# Side-chain replacements in a minibinder for a phage-encoded protein from Bacilli

The target is a phage-encoded protein from Bacilli, or possibly one domain of it.

Target sequence: MTDLKIEEILSNPDTIIELATQLKTERSGRLIAEQQVKELQPKADYYDQILANKGLVTTTSIAKNYGMTANELNKLLHDLGIQYNQSGSWYLYSKYQSNGYTHTIPVPYKHKDGREDIKPQTKWTQKGHIFIYETLKQHDVLPMIEQDQSA

Starting binder sequence: DKKEEALKILREPFLQFIDPDDIEEYEKMSNEEFVVSVVLQEFGNVESAKEFISDYLDDEEVEILLELFEKAFKEFY

Backbone model:
């Protein structure tokens, strides 16, 4: 398979499916094509899922893709040296801060007596969501869609 | 018994900190899982959590939950 055909497969999921069903030789050629589709289709599906949402996403929403709680994902990202907790809020280390990965939003809440207050909450951009995916993949942590192919 | 009742009381006030898009994920948690998750995510220390929950709970209930929160923070960090 040429590099041009690989790029065509990556850019068009329907082409990927057609290629997978068009095994030209029985044994070795079929196995190679099946392995390539197996690796490409779930990766393309997850990137498409991220790109379909232009807005900010919560850590809880991302963690759900991995079968984790938000606390588990936050701890993992902390252990990997990506973020730290300060006063109940998660912040990126300076190495990652200027890449457009997160946005911090003031969220109002009320005390029992009606007194209003604000807590900062960090949300992830599309770029930040992709960064988490690539970083976790380097540590053999994959989203469930790459483990369970339902397309 | 007293612990579970206190946790039930805190569930509604703590929902304020949960993004509406995430509510389904948190609704399937037990009361203890939910309250501990919010404390770890949103308050960052036992003193801040104590200040908030003291409006809703009596002194005995607060003390019981602070022990739970101290354990959770120790295990998380």
């Amino acid at each position: 398979m040429t590099d041009l055909k690989i790029e065509e497969i990556l850019s068009n999921p329907d082409t990927i499916i057609e290629l997978a069903t068009q095994l030209k030789t029985e044994r070795s050629g079929r196995l190679i094509a099946e392995q390539q589709v197996k690796e490409l289709q779930p990766k393309a599906d997850y990137y498409d899922q991220i790109l379909a949402n232009k807005g900010l996403v919560t850590t809880t929403s991302i963690a759900k893709n991995y079968g984790m709680t938000a606390n588990e994902l936050n701890k993992l990202l902390h252990d990997l040296g990506i973020q730290y907790n300060q006063s109940g809020s998660w912040y990126l280390y300076s190495k990652y801060q200027s890449n457009g990965y997160t946005h911090t939003i003031p969220v109002p809440y009320k005390h029992k007596d009606g007194r209003e207050d604000i807590k900062p909450q960090t949300k992830w951009t599309q770029k930040g969501h992709i960064f988490i995916y690539e970083t976790l993949k380097q540590h053999d942590v994959l989203p469930m869609i790459e483990q369970d192919q339902s397309a | 018994d007293k612990k579970e009742e206190a946790l039930k009381i805190l569930r509604e006030p703590f929902l304020q900190f949960i993004d509406p898009d995430d509510i389904e994920e948190y609704e399937k948690m037990s009361n203890e899982e939910f309250v501990v998750s919010v404390v770890l995510q949103e308050f960052g220390n036992v003193e801040s959590a104590k200040e908030f929950i003291s409006d809703y709970l009596d002194d005995e209930e607060v003390e019981i939950l602070l022990e739970l929160f101290e354990k959770a923070f120790k295990e998380f960090y």

All structures and outcomes described here are predicted by a model, and none comes from an experiment.

## Contacts with target Lys123, Asn71 and Lys119

The first variant, p.Asp19Gly, ranks far lower than the starting design. Binder Asp19, in a loop, rests against target Thr58 and forms a salt bridge with target Lys123. With glycine, the binder cannot be placed reliably. Losing the charge pair and loosening the loop are both plausible causes.

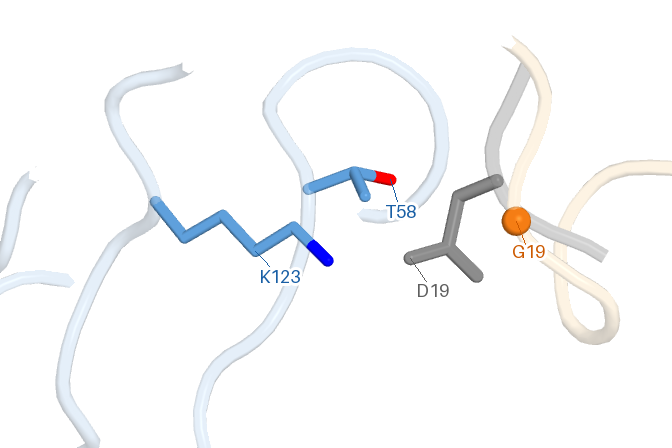
The p.Asp19Gly replacement beside Thr58 and Lys123, with the old side chain gray, the new residue orange and target residues blue. In every panel, a dashed line is a polar contact in that particular model; some don't hold up in repeat predictions, and the text doesn't count them.

Combining p.Leu40Tyr and p.Gln41Ser in binder helix 3 gives a lower rank. Leu40 originally lies against target Asn71, while Gln41 only grazes target Ala70, Asn71 and Gly88. The variant's position is uncertain. Tyrosine may be too bulky here, but its effect cannot be separated from that of serine.

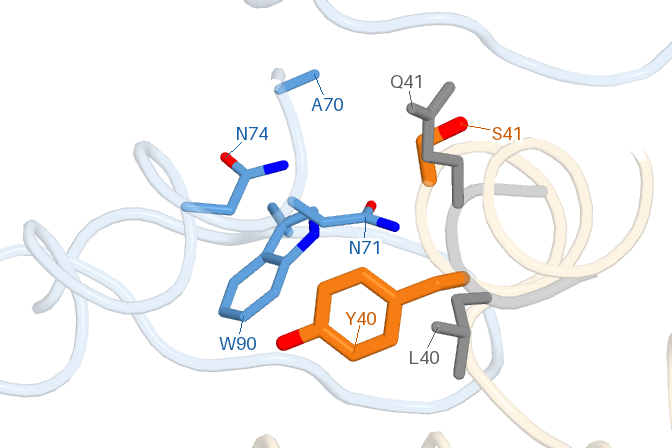
The p.Leu40Tyr and p.Gln41Ser replacements near target Ala70, Asn71, Asn74 and Trp90.

The pair p.Gln16Arg and p.Glu42Ile is strongly disfavored by the calculation. Gln16, in binder helix 1, contacts target Tyr109 and hydrogen-bonds to the backbone of target Lys110. Glu42, in helix 3, hydrogen-bonds to target Gln121 and, through its backbone, to target Lys119. No dependable complex emerges, perhaps because positive charge is added and negative charge removed beside a lysine-rich surface.

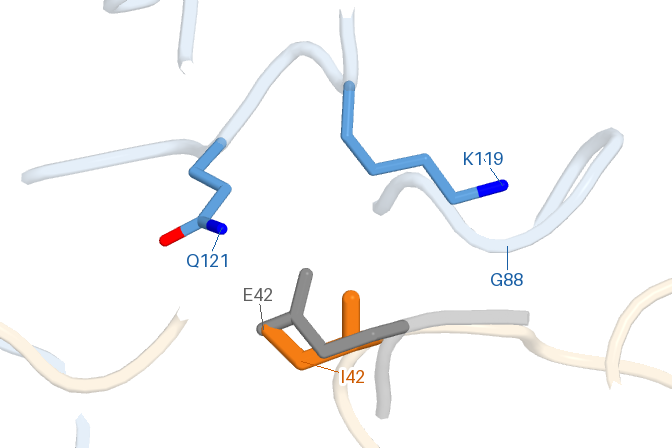
The p.Glu42Ile replacement near target Gly88, Lys119 and Gln121.

## Aromatic side chains of the binder

A variant carrying p.Asp19Gly and p.Tyr56Phe ranks far lower, and its placement is unresolved. Tyr56, in binder helix 4, leans on target Lys112 and hydrogen-bonds to its backbone, which phenylalanine's side chain cannot do. Because the loop replacement causes a large drop by itself, the value of the tyrosine hydroxyl remains unknown.

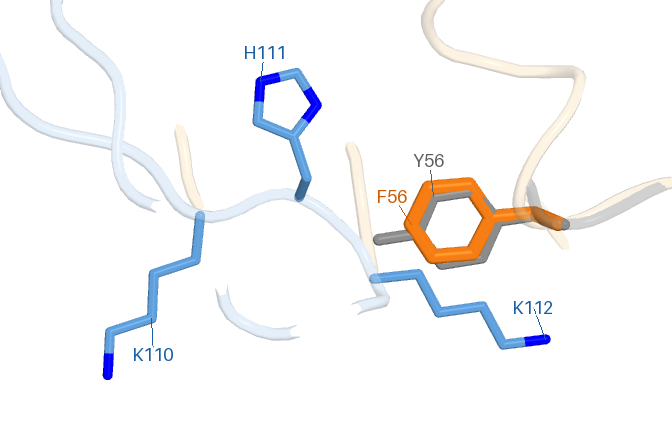
The p.Tyr56Phe replacement, superimposed on the earlier design's pose, near target Lys110, His111 and Lys112.

With p.Phe17Met and p.Asp22Gln, the rank falls sharply. Phe17, in binder helix 1, lies against target Tyr109 and Lys119, and its backbone hydrogen-bonds to target Gln121. Asp22, in helix 2, hydrogen-bonds to target Thr58 and touches target Thr60. The variant finds no reliable orientation, which could reflect loss of the flat ring, the short carboxylate or both.

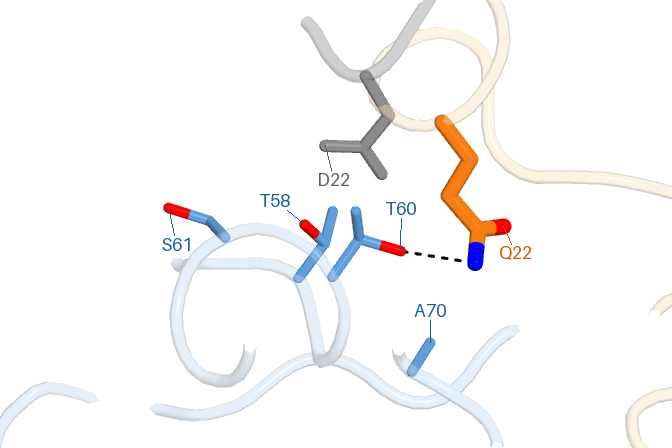
The p.Asp22Gln replacement near target Thr58, Thr60, Ser61 and Ala70.

On its own, p.Phe43Asp is disfavored by the calculation. Phe43, in binder helix 3, sits against target Lys119. Aspartate might seem a natural partner for lysine, yet it yields no trustworthy complex. Lysine also has a long hydrocarbon stem, which the ring probably covers better.

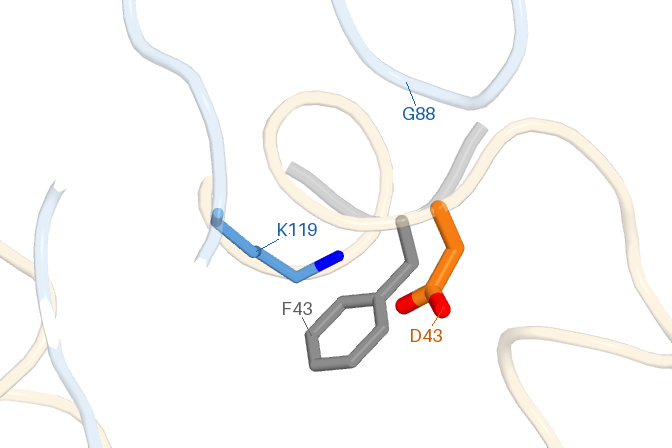
The p.Phe43Asp replacement, overlaid on the earlier design's pose, near target Gly88 and Lys119.

## Binder helix 3 and the outer helices

The replacement p.Leu40Ala leaves the rank essentially unchanged and is not carried forward. Where leucine rests on target Asn71, alanine only brushes it and target Trp90. Binder Glu42 gains a salt bridge with target Lys119, while backbone-mediated hydrogen bonds disappear between binder Ser37 and target Asn71 and between binder Tyr56 and target Lys112. Leucine's bulk appears dispensable, although gains may be offsetting losses.

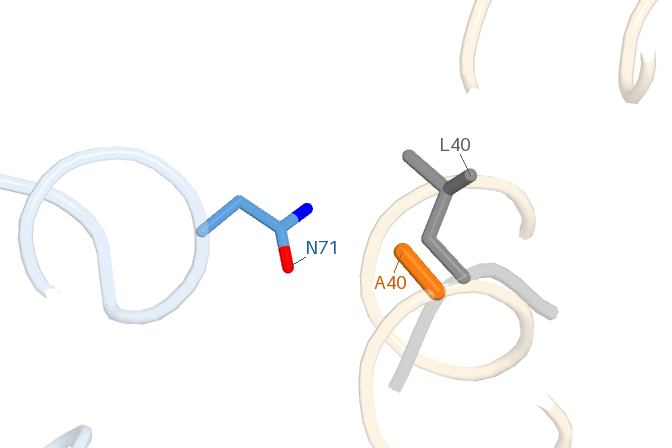
The p.Leu40Ala replacement beside target Asn71.

Together, p.Gln16Ile and p.Gly44His rank far lower, leaving the binding arrangement in doubt. Isoleucine has no amide to repeat binder Gln16's hydrogen bond to target Lys110. Binder Gly44, in a loop, skims target Asn85, Ser87 and Gly88, where histidine may not fit. Either replacement could be responsible.

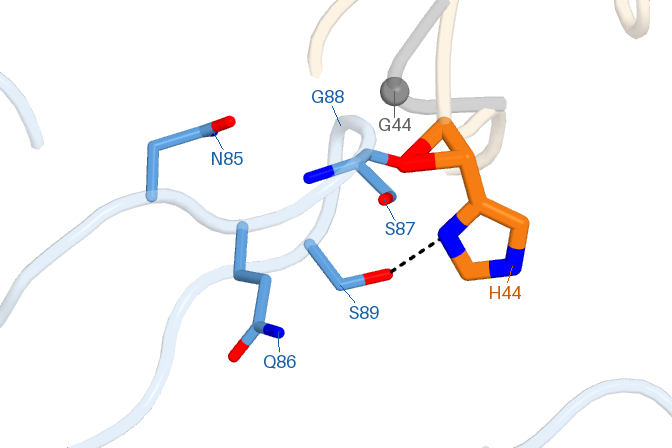
The p.Gly44His replacement near target Asn85, Gln86, Ser87, Gly88 and Ser89.

A lower rank follows from p.Gln41Gly with p.Phe76Ala. Phe76, in binder helix 5, nestles against target Asn71, Lys75 and Trp90, and its backbone hydrogen-bonds to that lysine. The variant cannot be positioned with confidence. Alanine removes a broad contact surface, while glycine may destabilize helix 3.

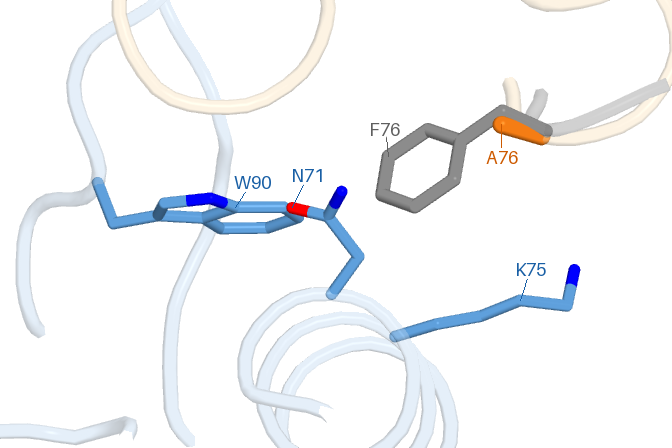
The p.Phe76Ala replacement near target Asn71, Lys75 and Trp90.

The calculation strongly disfavors p.Gln16Met with p.Phe76Tyr and gives no credible placement. Methionine lacks the amide that links binder position 16 to target Lys110, and tyrosine brings a hydroxyl to the contact near target Trp90. Every variant so far that alters Gln16 drops steeply, but each carries a second replacement.

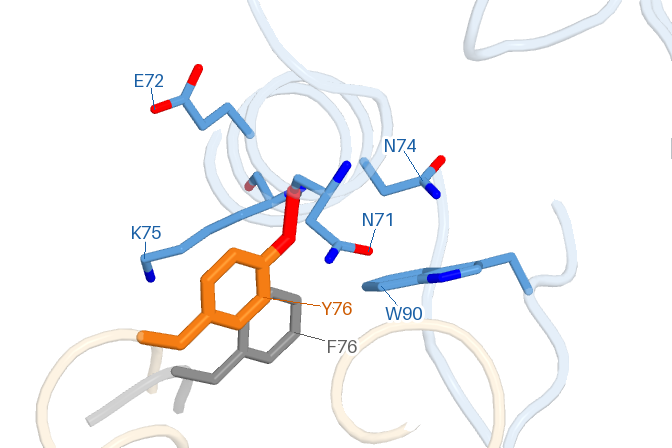
The p.Phe76Tyr replacement near target Asn71, Glu72, Asn74, Lys75 and Trp90.

## Acidic positions of the binder

The variant with p.Glu25Asp and p.Ser54Glu ranks higher and becomes the best design so far. In binder helix 2, Glu25 touches target Thr60, whereas Asp25 meets target Lys64 and forms a salt bridge with it. Position 54, in helix 4, makes no lasting target contact with either residue. The shorter acid may position its charge better, though neither replacement is tested alone.

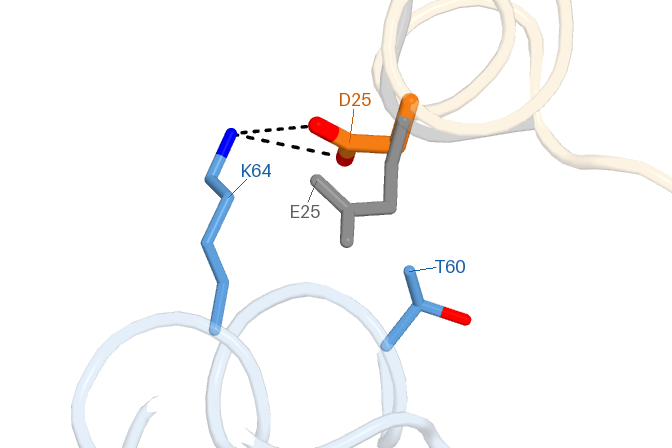
The p.Glu25Asp replacement near target Thr60 and Lys64.

Against this new design, p.Glu42Asn with p.Tyr56Gln ranks far lower, and no convincing complex forms in the model. Asparagine shortens the binder side chain that reaches target Gln121, and glutamine removes the ring beside target Lys112. Both are capable of hydrogen bonding, so polarity alone seems insufficient.

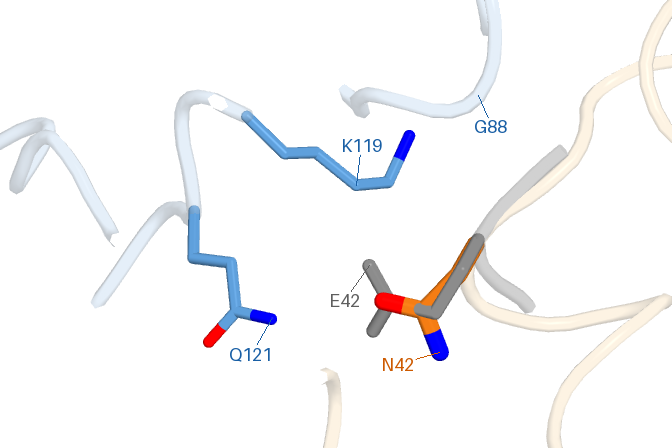
The p.Glu42Asn replacement near target Gly88, Lys119 and Gln121.

The combination of p.Asp19Leu and p.Phe76Glu is heavily disfavored, with its orientation undetermined. Leucine cannot pair with target Lys123, and glutamate replaces the ring lying against target Asn71 and Lys75. The result is consistent with a need for charge at binder position 19, without isolating it.

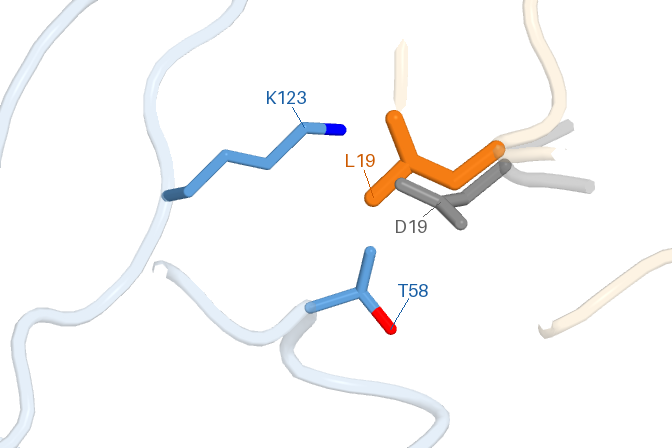
The p.Asp19Leu replacement near target Thr58 and Lys123.

Introducing p.Phe17Ile and p.Glu42Leu lowers the rank greatly, and the binder has no settled position. Isoleucine removes the aromatic face against target Tyr109 and Lys119, while leucine's side chain cannot hydrogen-bond to target Gln121. Branched aliphatic groups may fit this strand surface poorly, at one position or both.

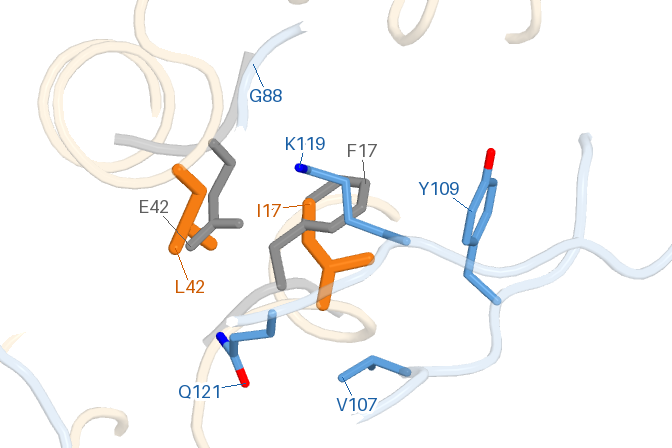
The p.Phe17Ile and p.Glu42Leu replacements near target Gly88, Val107, Tyr109, Lys119 and Gln121.

The pair p.Asp55Glu and p.Tyr77Phe is favored by the calculation, and both enter the best design so far. In binder helix 4, Asp55 scarcely reaches target His111 and Lys112. Glu55, one methylene longer, rests on His111 and hydrogen-bonds to it and to the Lys112 backbone. The binder's terminal ring shifts from target Trp90 to target Asn85. The added reach is a plausible cause, but the contributions are not separated.

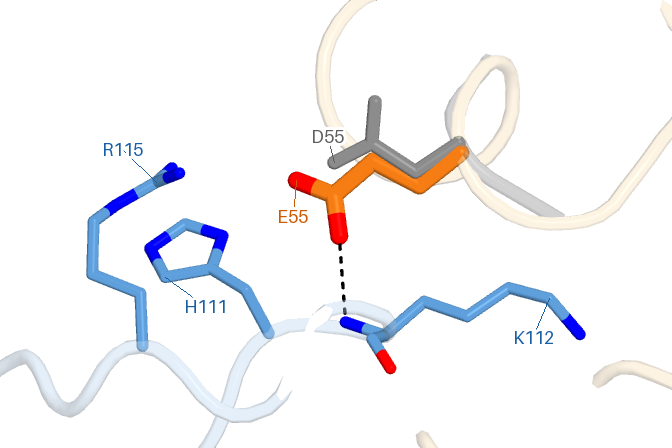
The p.Asp55Glu replacement near target His111, Lys112 and Arg115.

## The surface around target Trp90 and Gln121

With p.Ser37Thr and p.Gln41Asn, both in binder helix 3, the design ranks lower. Asn41 exchanges glutamine's glancing contacts for a hydrogen bond to target Asn74 and bonds from its backbone to target Asn71 and Trp90. However, Thr37 loses the bond that serine's backbone makes with Asn71, and binder Phe76 loses contact with Trp90. New hydrogen bonds apparently need not compensate for disturbed contacts nearby.

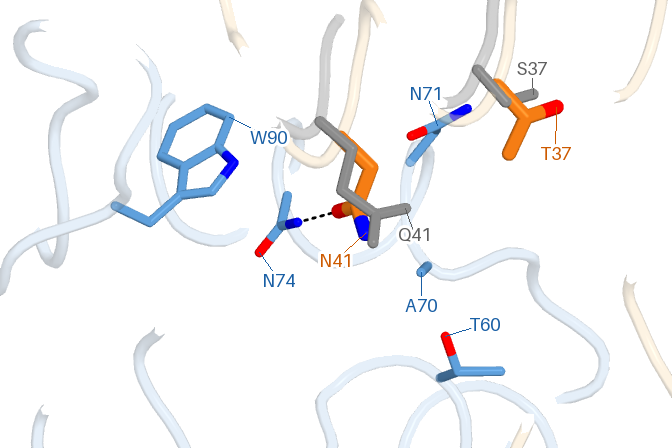
The p.Gln41Asn and p.Ser37Thr replacements near target Thr60, Ala70, Asn71, Asn74 and Trp90.

The single replacement p.Glu42Phe ranks higher and is carried forward. The binder backbone still hydrogen-bonds to target Lys119, while the ring lies against target Gln121 in place of glutamate's hydrogen bond. Binder Phe43 regains contact with Lys119, binder Ser37 adds a hydrogen bond to target Asn71, and the backbone of binder Phe76 again bonds to target Lys75. Position 42 therefore needs no charge. A flat ring may suit it better than isoleucine, asparagine or leucine, although those appear only with other replacements.

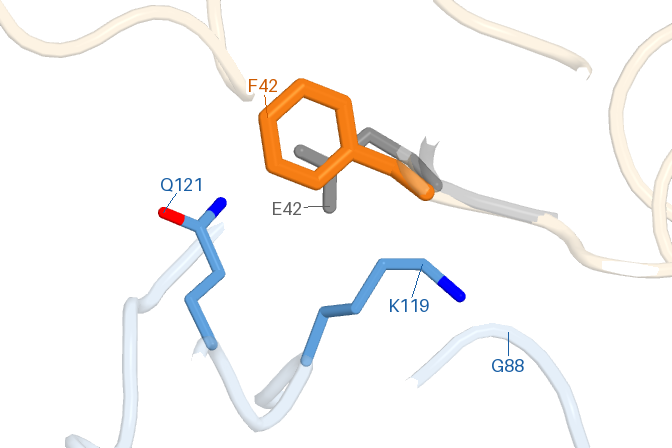
The p.Glu42Phe replacement near target Gly88, Lys119 and Gln121.

Adding p.Pro20Val and p.Phe77Tyr gives a higher rank, and both are kept. Position 20, in binder helix 2, has no persistent target contact before or after. The restored Tyr77 only grazes target Lys75, His78, Asn85 and Trp90, whereas phenylalanine rests on the latter two. Binder Leu40 regains contact with target Asn71. These contacts do not readily explain the gain.

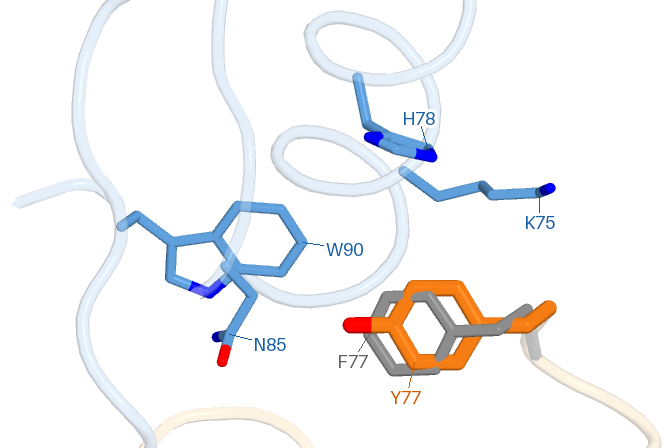
The p.Phe77Tyr replacement near target Lys75, His78, Asn85 and Trp90.

## What the target wants at its interface

The best design overall ranks far higher than the start and has a confidently predicted interface. It carries p.Pro20Val, p.Glu25Asp, p.Glu42Phe, p.Ser54Glu and p.Asp55Glu.

Final binder sequence: DKKEEALKILREPFLQFIDVDDIEDYEKMSNEEFVVSVVLQFFGNVESAKEFIEEYLDDEEVEILLELFEKAFKEFY

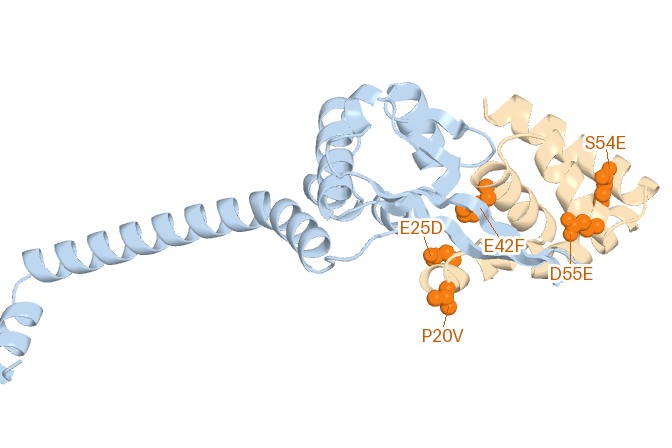
The whole final complex, with the target pale blue, the binder pale orange and side chains that differ from the start as orange spheres.

The predictions favor well-placed binder acids: Asp19 at target Lys123, Asp22 at Thr58, Asp25 at Lys64, and the longer Glu55 at His111 and Lys112. They also favor binder rings against the target's long side chains: Phe42 on Gln121, Phe43 on Lys119, Phe17 on Tyr109 and Lys119, Tyr56 on Lys112, and Phe76 on Asn71, Lys75 and Trp90. Single replacements support positions 19, 42 and 43, while evidence for the others comes from pairs.

The modelled interface also retains hydrogen bonds from binder Gln16, Tyr26, Ser37 and Gln41 to target Lys110, Thr60 and Asn71, along with binder Phe52 against target Tyr109. Binder position 40 tolerates alanine.

The calculation argues against removing the acid at binder position 19 or trading the ring at 43 for aspartate. More tentatively, it disfavors altering binder Gln16, Phe17, Gln41 or Phe76, or crowding binder Gly44. A nearby target lysine does not always call for an acid, since it can offer a surface for a ring as well as a charge.